# Reading a nanobody interface with BolA

The target is the transcriptional regulator BolA from Pseudomonadota.

Target sequence: MSDQHAAGAPADREGVIQQRLAVLTPLRSELIDDSARHAGHEGARGGGAHYRLLIVSPAFVGHSRVARHRMVHDALGDLMRSAIHALSIKALTPDEAASTSAVNS

Starting nanobody, numbered sequentially rather than by an antibody scheme: QWQLVESGGGLVQAGGSLRLSCTASGFAVSSGNTGWYRQTAGNEREWVAFILTNGILLYADSVKGRFTISRDNAKNTVYLQMNSLKPEDTAVYYCAALALTSILVSWGQGTPVTVSS

Predicted structure:
């Protein structure tokens, strides 16, 4: 009986997140809702979700891992205080992504 | 099944030009971020250029000003116009399409480009 909020909310939330990340001109932006895997702690406590993000962008070329994570956090802005409870980031350049993904096809 | 087929490679003298083509089947090139990587023997693939679904064009620094990527949706084809070619552009060129939802869709067999001095 409570499906109305859940059915619309995840798609809307992911869409807003992807819209924010568009400023980084990503070639790839895969967002995985990992909240069910952590349901015993996160799903029972709050409104935000646990996400894993794989983002591939030439904007990361020449930037350290710390700098790339900051760029992602800056793009997401206030979503980090609301829709996102926890965020695990893998931020790659296109070259880095090609060396890992092509092998695993 | 989703496929990408590259063509247009060959042997060209330094300073010359080639146009590579990448024709998709099973999906629309406009529905993903489509572009090019290249690989020299013994090295990892490096990105070259991409055209994004929103029309943004992205180029590696090494090719800016010399290469132009474009898309013809009617032919379901992405082109790479390579001008002012240098010996260091010698590589096998691979087309790639990245669906927003997750997976690198395809690497074709590649089209070899040799730039002689």
């Amino acid at each position: 009986m409570s499906d109305q909020h859940a059915a619309g909310a995840p798609a809307d939330r992911e869409g807003v997140i992807q819209q924010r990340l568009a400023v980084l001109t990503p070639l790839r932006s895969e967002l995985i809702d990992d909240s069910a895997r952590h349901a015993g702690h996160e799903g029972a406590r709050g409104g935000g979700a646990h996400y894993r993000l794989l983002i591939v962008s030439p904007a990361f070329v020449g930037h350290s891992r710390v700098a790339r994570h900051r760029m992602v956090h800056d793009a997401l802005g206030d979503l980090m205080r609301s829709a996102i409870h926890a965020l695990s980031i893998k931020a790659l350049t296109p070259d880095e992504a090609a060396s890992t993904s092509a092998v695993n096809s | 099944q989703w496929q990408l087929v590259e063509s247009g490679g060959g042997l060209v003298q330094a300073g010359g030009s080639l146009r590579l083509s990448c024709t998709a089947s099973g999906f629309a090139v406009s529905s993903g971020n489509t572009g090019w990587y290249r690989q020299t023997a013994g090295n990892e693939r490096e990105w070259v250029a991409f055209i994004l679904t929103n029309g943004i064009l992205l180029y590696a620094d090494s090719v800016k000003g010399r290469f132009t990527i474009s898309r013809d949706n009617a032919k379901n084809t992405v082109y790479l116009q390579m001008n002012s070619l240098k010996p260091e552009d010698t590589a096998v060129y691979y087309c790639a399409a990245l669906a927003l939802t997750s997976i690198l869709v395809s690497w074709g067999q590649g089209t070899p480009v040799t730039v002689s001095s």

All structures and binding outcomes here are computational predictions, and none comes from an experiment.

## CDR2 and CDR3 along target residues 25 to 30

The binder's Phe50, in CDR2, rests against target Leu27. What does Phe50→Ile do?

It is predicted to weaken binding greatly, so the starting design remains the baseline, the best design so far on which each trial builds. The variant has no reliable placement on the target. Isoleucine is also hydrophobic, but probably cannot fill the space of a flat aromatic ring.

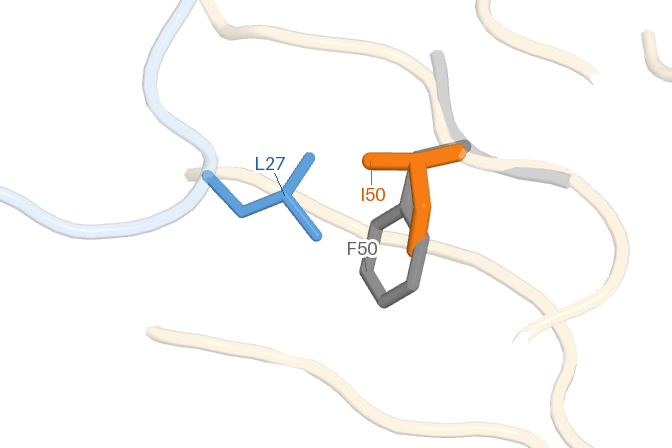
Phe50→Ile overlaid on the baseline pose near target Leu27, with the old side chain gray, the new one orange and target residues blue. In every panel, a dashed line is a polar contact in that particular model; the description keeps to bonds found in a majority of the models.

Thr101, in the binder's CDR3, only grazes target Glu30. How does Thr101→Asn fare?

The substitution is computed to be highly unfavorable, and no dependable complex emerges. So faint a contact does not explain the loss, though asparagine may favor a different loop shape.

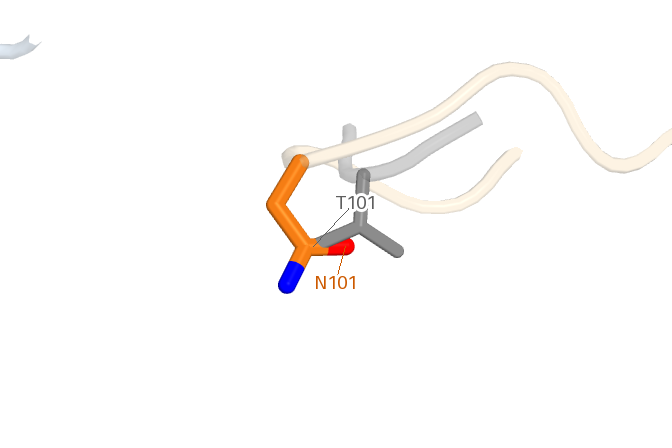
Thr101→Asn overlaid on the baseline pose.

In CDR2, Ile56 lies against target Thr25. What follows from Ile56→Gln?

This variant is predicted to bind more weakly. Gln56 only brushes Thr25, which suggests that a flexible polar side chain covers the threonine less well than a branched hydrophobic one.

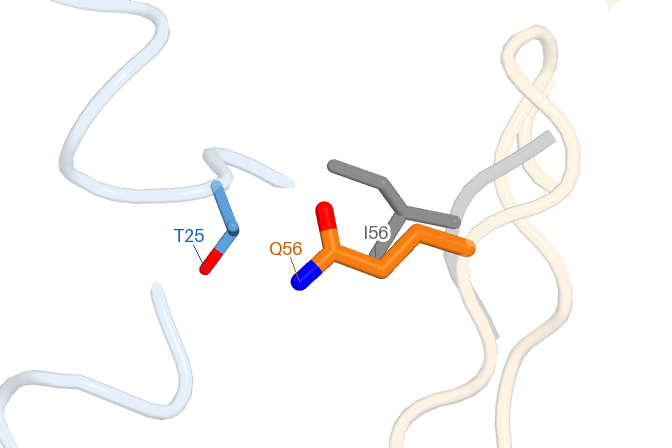
Ile56→Gln beside target Thr25.

The binder's Ser102, in CDR3, hydrogen-bonds through its backbone to target Arg28. What is the effect of Ser102→Trp?

Tryptophan is predicted to weaken binding sharply, leaving no trustworthy bound arrangement. A backbone bond needs no particular side chain, so the likelier difficulty is accommodating the very large indole ring.

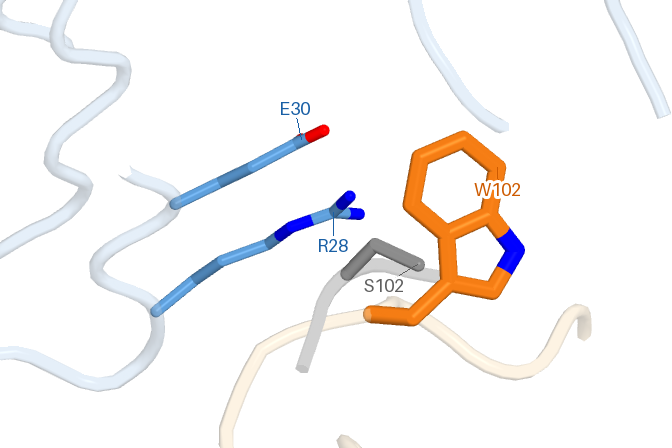
Ser102→Trp overlaid on the baseline pose, with target Arg28 and Glu30.

## CDR3 residues 102 to 105

Val105 of the binder has no lasting contact with the target. Does Val105→Glu make a difference?

It is computed to be highly favorable, and Glu105 enters the baseline. The glutamate forms a salt bridge with target Arg28 and a hydrogen bond to target Ser101, while the binder's Asn33 stops packing against target Leu27. Pairing a negative charge with the arginine probably accounts for much of the gain.

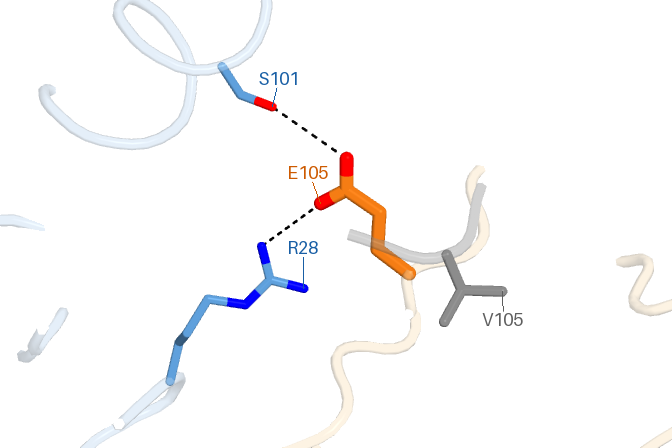
Val105→Glu with target Arg28 and Ser101.

In this baseline, the binder's Ser102 only skims target Arg28. What happens with Ser102→Asn?

Predicted binding is about the same, and serine stays. Asn102 makes no persistent target contact, suggesting that the light touch it replaces contributes little.

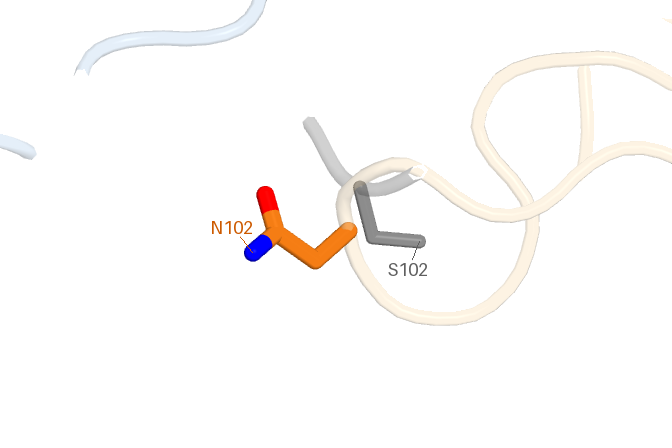
Ser102→Asn in the binder's CDR3.

The backbone of binder Leu104 hydrogen-bonds to target Arg28. How does Leu104→His compare?

The substitution is computed to be neutral and is not kept. His104 has no stable contact with the target, but Glu105 may hold the arginine well enough to make the lost bond dispensable.

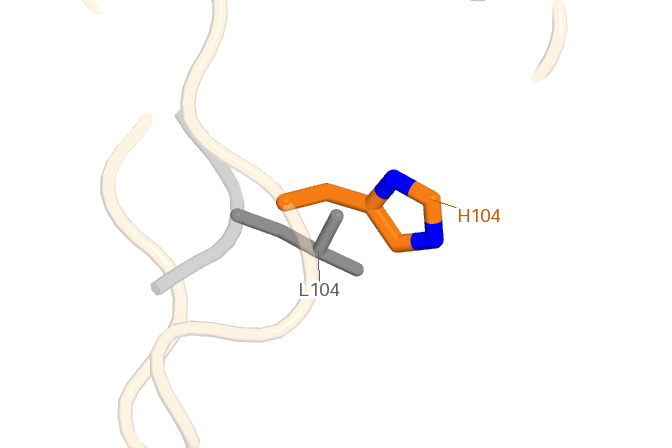
Leu104→His in the binder's CDR3.

The binder's Ile103 lightly touches target Arg28 and Glu30. What comes of Ile103→Pro?

The variant is predicted to bind more tightly, so Pro103 joins Glu105 in the baseline. Proline sits against Glu30, and its backbone hydrogen-bonds to Arg28. Its ring restricts backbone rotation and plausibly steadies the loop with a carbonyl facing the arginine.

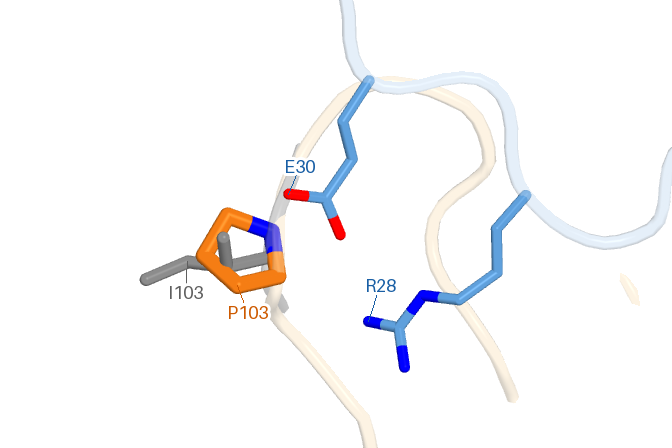
Ile103→Pro with target Arg28 and Glu30.

## CDR1 and the target backbone

Asn33, in CDR1, hydrogen-bonds to the backbone of target Pro26 and Leu27. What does Asn33→Asp do?

It is predicted to weaken binding severely, and no convincing pose is found. Aspartate has nearly the same shape, but lacks the amide group that donates hydrogen bonds. It probably presents a negative charge to backbone carbonyls that need a donor.

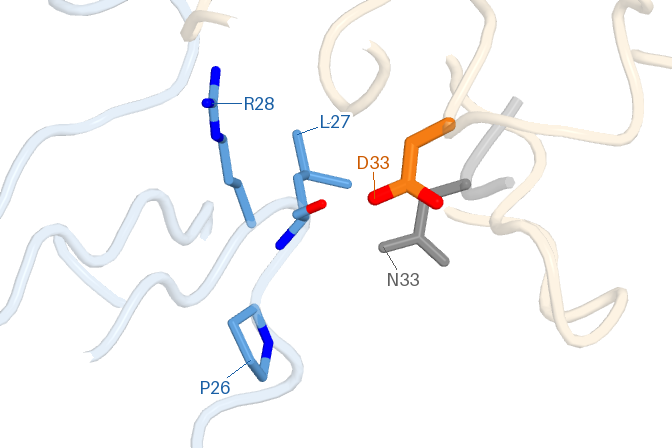
Asn33→Asp with target Pro26, Leu27 and Arg28.

## CDR3 beside target Arg28 and Glu30

With Pro103 beside it, the binder's Ser102 again bonds through its backbone to target Arg28. How does Ser102→Lys fare?

Predicted binding hardly changes, and the baseline stands. Lys102 keeps the backbone bond, although Pro103 loses its own to Arg28. The added positive charge brings no evident benefit, even with target Glu30 nearby.

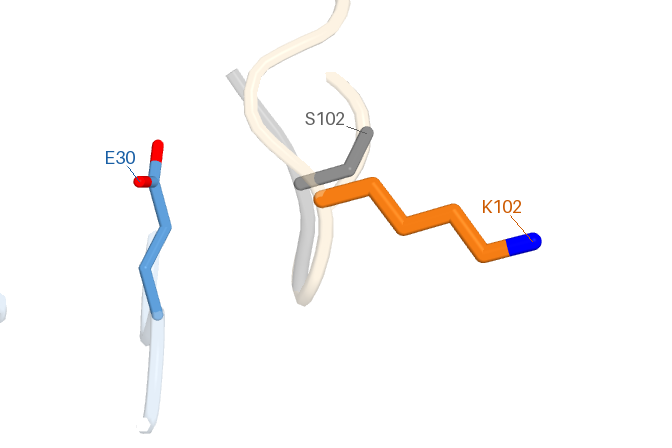
Ser102→Lys near target Glu30.

What does Ser102→Asn do on the present baseline, where the serine's backbone bonds to target Arg28?

Once more it is computed to be neutral. This time Asn102 retains the bond, as might be expected of an interaction made by the main chain.

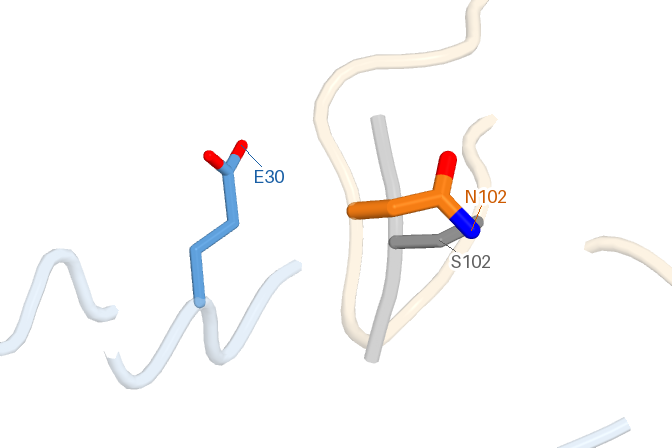
Ser102→Asn near target Glu30.

Ser102→His puts a ring on the same binder residue, whose backbone meets target Arg28. What is the result?

The variant is predicted to bind about as tightly as the baseline, which keeps serine. His102 preserves the bond to Arg28, while that of Pro103 disappears. There appears to be room here for a modest ring.

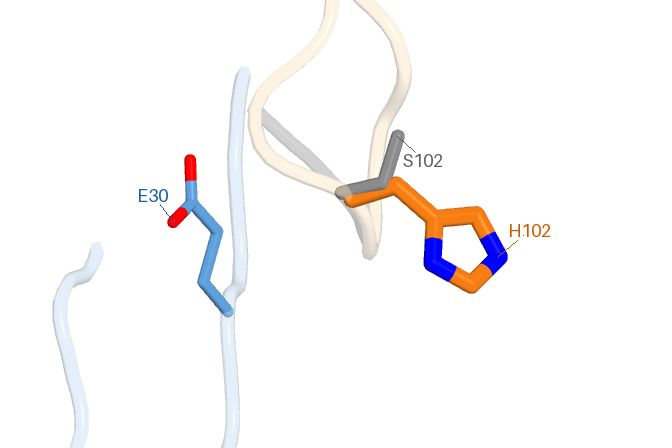
Ser102→His near target Glu30.

## CDR2 and CDR3 across the target's strand and loops

Back in CDR2, Phe50 still leans on target Leu27. What follows from Phe50→Val?

Valine is computed to be very unfavorable, with no credible docking arrangement. Smaller even than isoleucine, it probably leaves a gap beside Leu27.

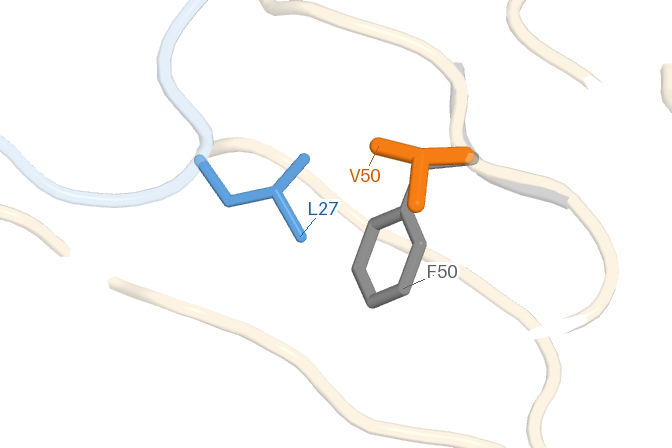
Phe50→Val overlaid on the baseline pose, with target Leu27.

The binder's Thr101 now makes glancing contact with target Gln18, Ser29 and Glu30. How does Thr101→Gln compare?

Predicted binding is essentially unchanged, so threonine stays. Gln101 settles against Gln18, while the binder's Leu100 loses its packing with Ser29, and the two effects may cancel. The contrast with asparagine could reflect glutamine's longer reach or the different baseline.

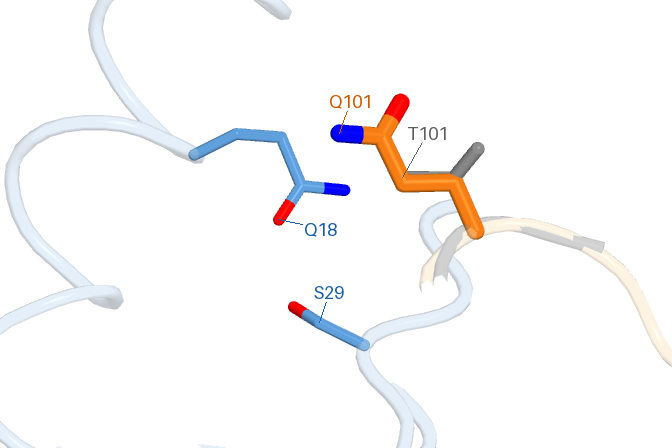
Thr101→Gln with target Gln18 and Ser29.

Phe50→Met replaces the binder's ring against target Leu27 with a long, flexible side chain. What happens?

The variant is predicted to bind far more weakly and cannot be placed with confidence. Together with isoleucine and valine, methionine suggests that hydrophobicity alone is insufficient and that the ring's size and shape matter.

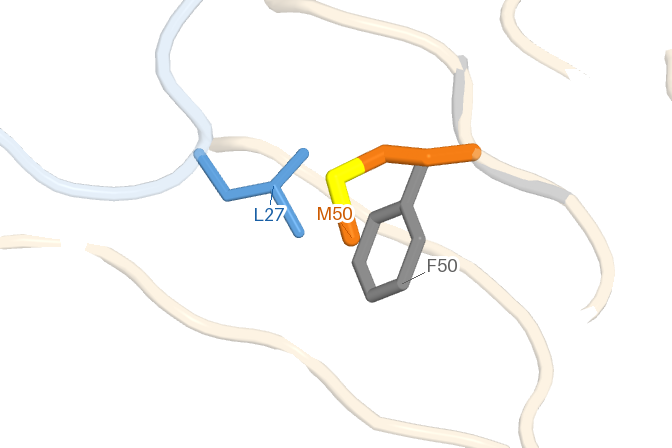
Phe50→Met overlaid on the baseline pose, with target Leu27.

Leu58, in CDR2, nestles against target Thr25 and Pro58. What is the effect of Leu58→Lys?

It is computed to be strongly unfavorable. Lys58 keeps the contact with Thr25 but loses Pro58. Binder Asn33 regains its packing against target Leu27, yet CDR3 loses the packing of Leu98 with target Arg28 and of Leu100 with target Ser29, along with Ser102's backbone bond. A charge on this largely nonpolar patch may shift the whole nanobody.

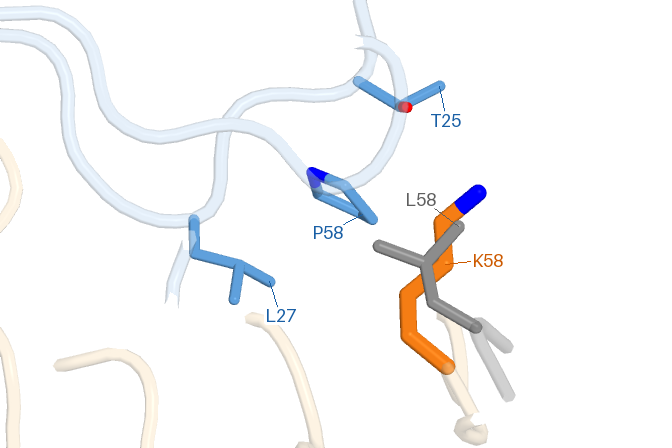
Leu58→Lys with target Thr25, Leu27 and Pro58.

Ser102→Ala removes the hydroxyl from a CDR3 residue whose backbone bonds to target Arg28. Does it matter?

The substitution is computed to be neutral and is not carried forward. Ala102 maintains the bond, though Pro103 loses its link to Arg28. The serine hydroxyl seems to add little.

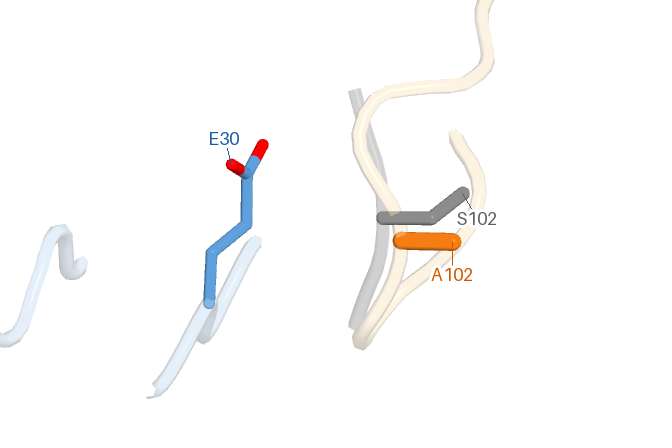
Ser102→Ala near target Glu30.

## The whole interface

The best design carries Val105→Glu and Ile103→Pro, and is predicted to bind far more tightly than the starting nanobody, with a confidently modelled interface.

Its sequence: QWQLVESGGGLVQAGGSLRLSCTASGFAVSSGNTGWYRQTAGNEREWVAFILTNGILLYADSVKGRFTISRDNAKNTVYLQMNSLKPEDTAVYYCAALALTSPLESWGQGTPVTVSS

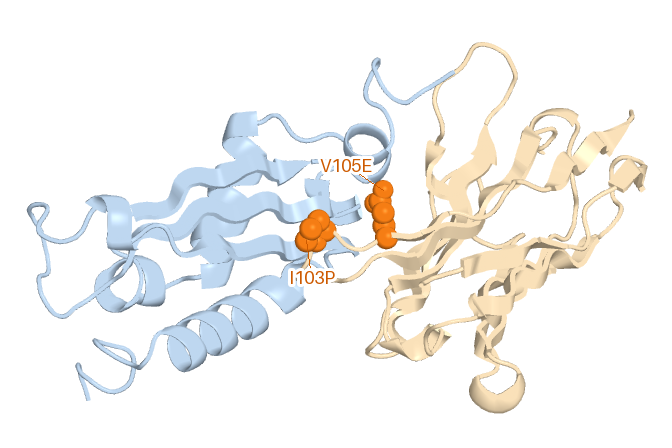
The final complex, with the target pale blue, the binder pale orange and the side chains from Ile103→Pro and Val105→Glu as orange spheres.

The predictions favor a binder that surrounds target Arg28 with an acidic side chain at position 105 and backbone hydrogen bonds from positions 102 to 104, with proline at 103. They also favor a neutral hydrogen-bond donor at 33 facing the backbone of target Pro26 and Leu27, an aromatic ring at 50 against Leu27, and hydrophobic side chains at 56 and 58 over target Thr25, with 58 also reaching target Pro58.

The binder's Leu52, Leu98 and Leu100 add packing along the same stretch, while framework residues Tyr37, Glu44 and Trp47 meet the target's C-terminal region. No trial varies these, so their preferences remain open.

The substitutions to avoid, on these predictions, are aliphatic replacements at binder position 50, aspartate at 33, glutamine at 56 and lysine at 58. Asparagine at 101 and tryptophan at 102 are also computed to be unfavorable, although both are tried only on the starting design. On later baselines, glutamine at 101, histidine at 104, and alanine, asparagine, lysine or histidine at 102 are tolerated without a predicted gain.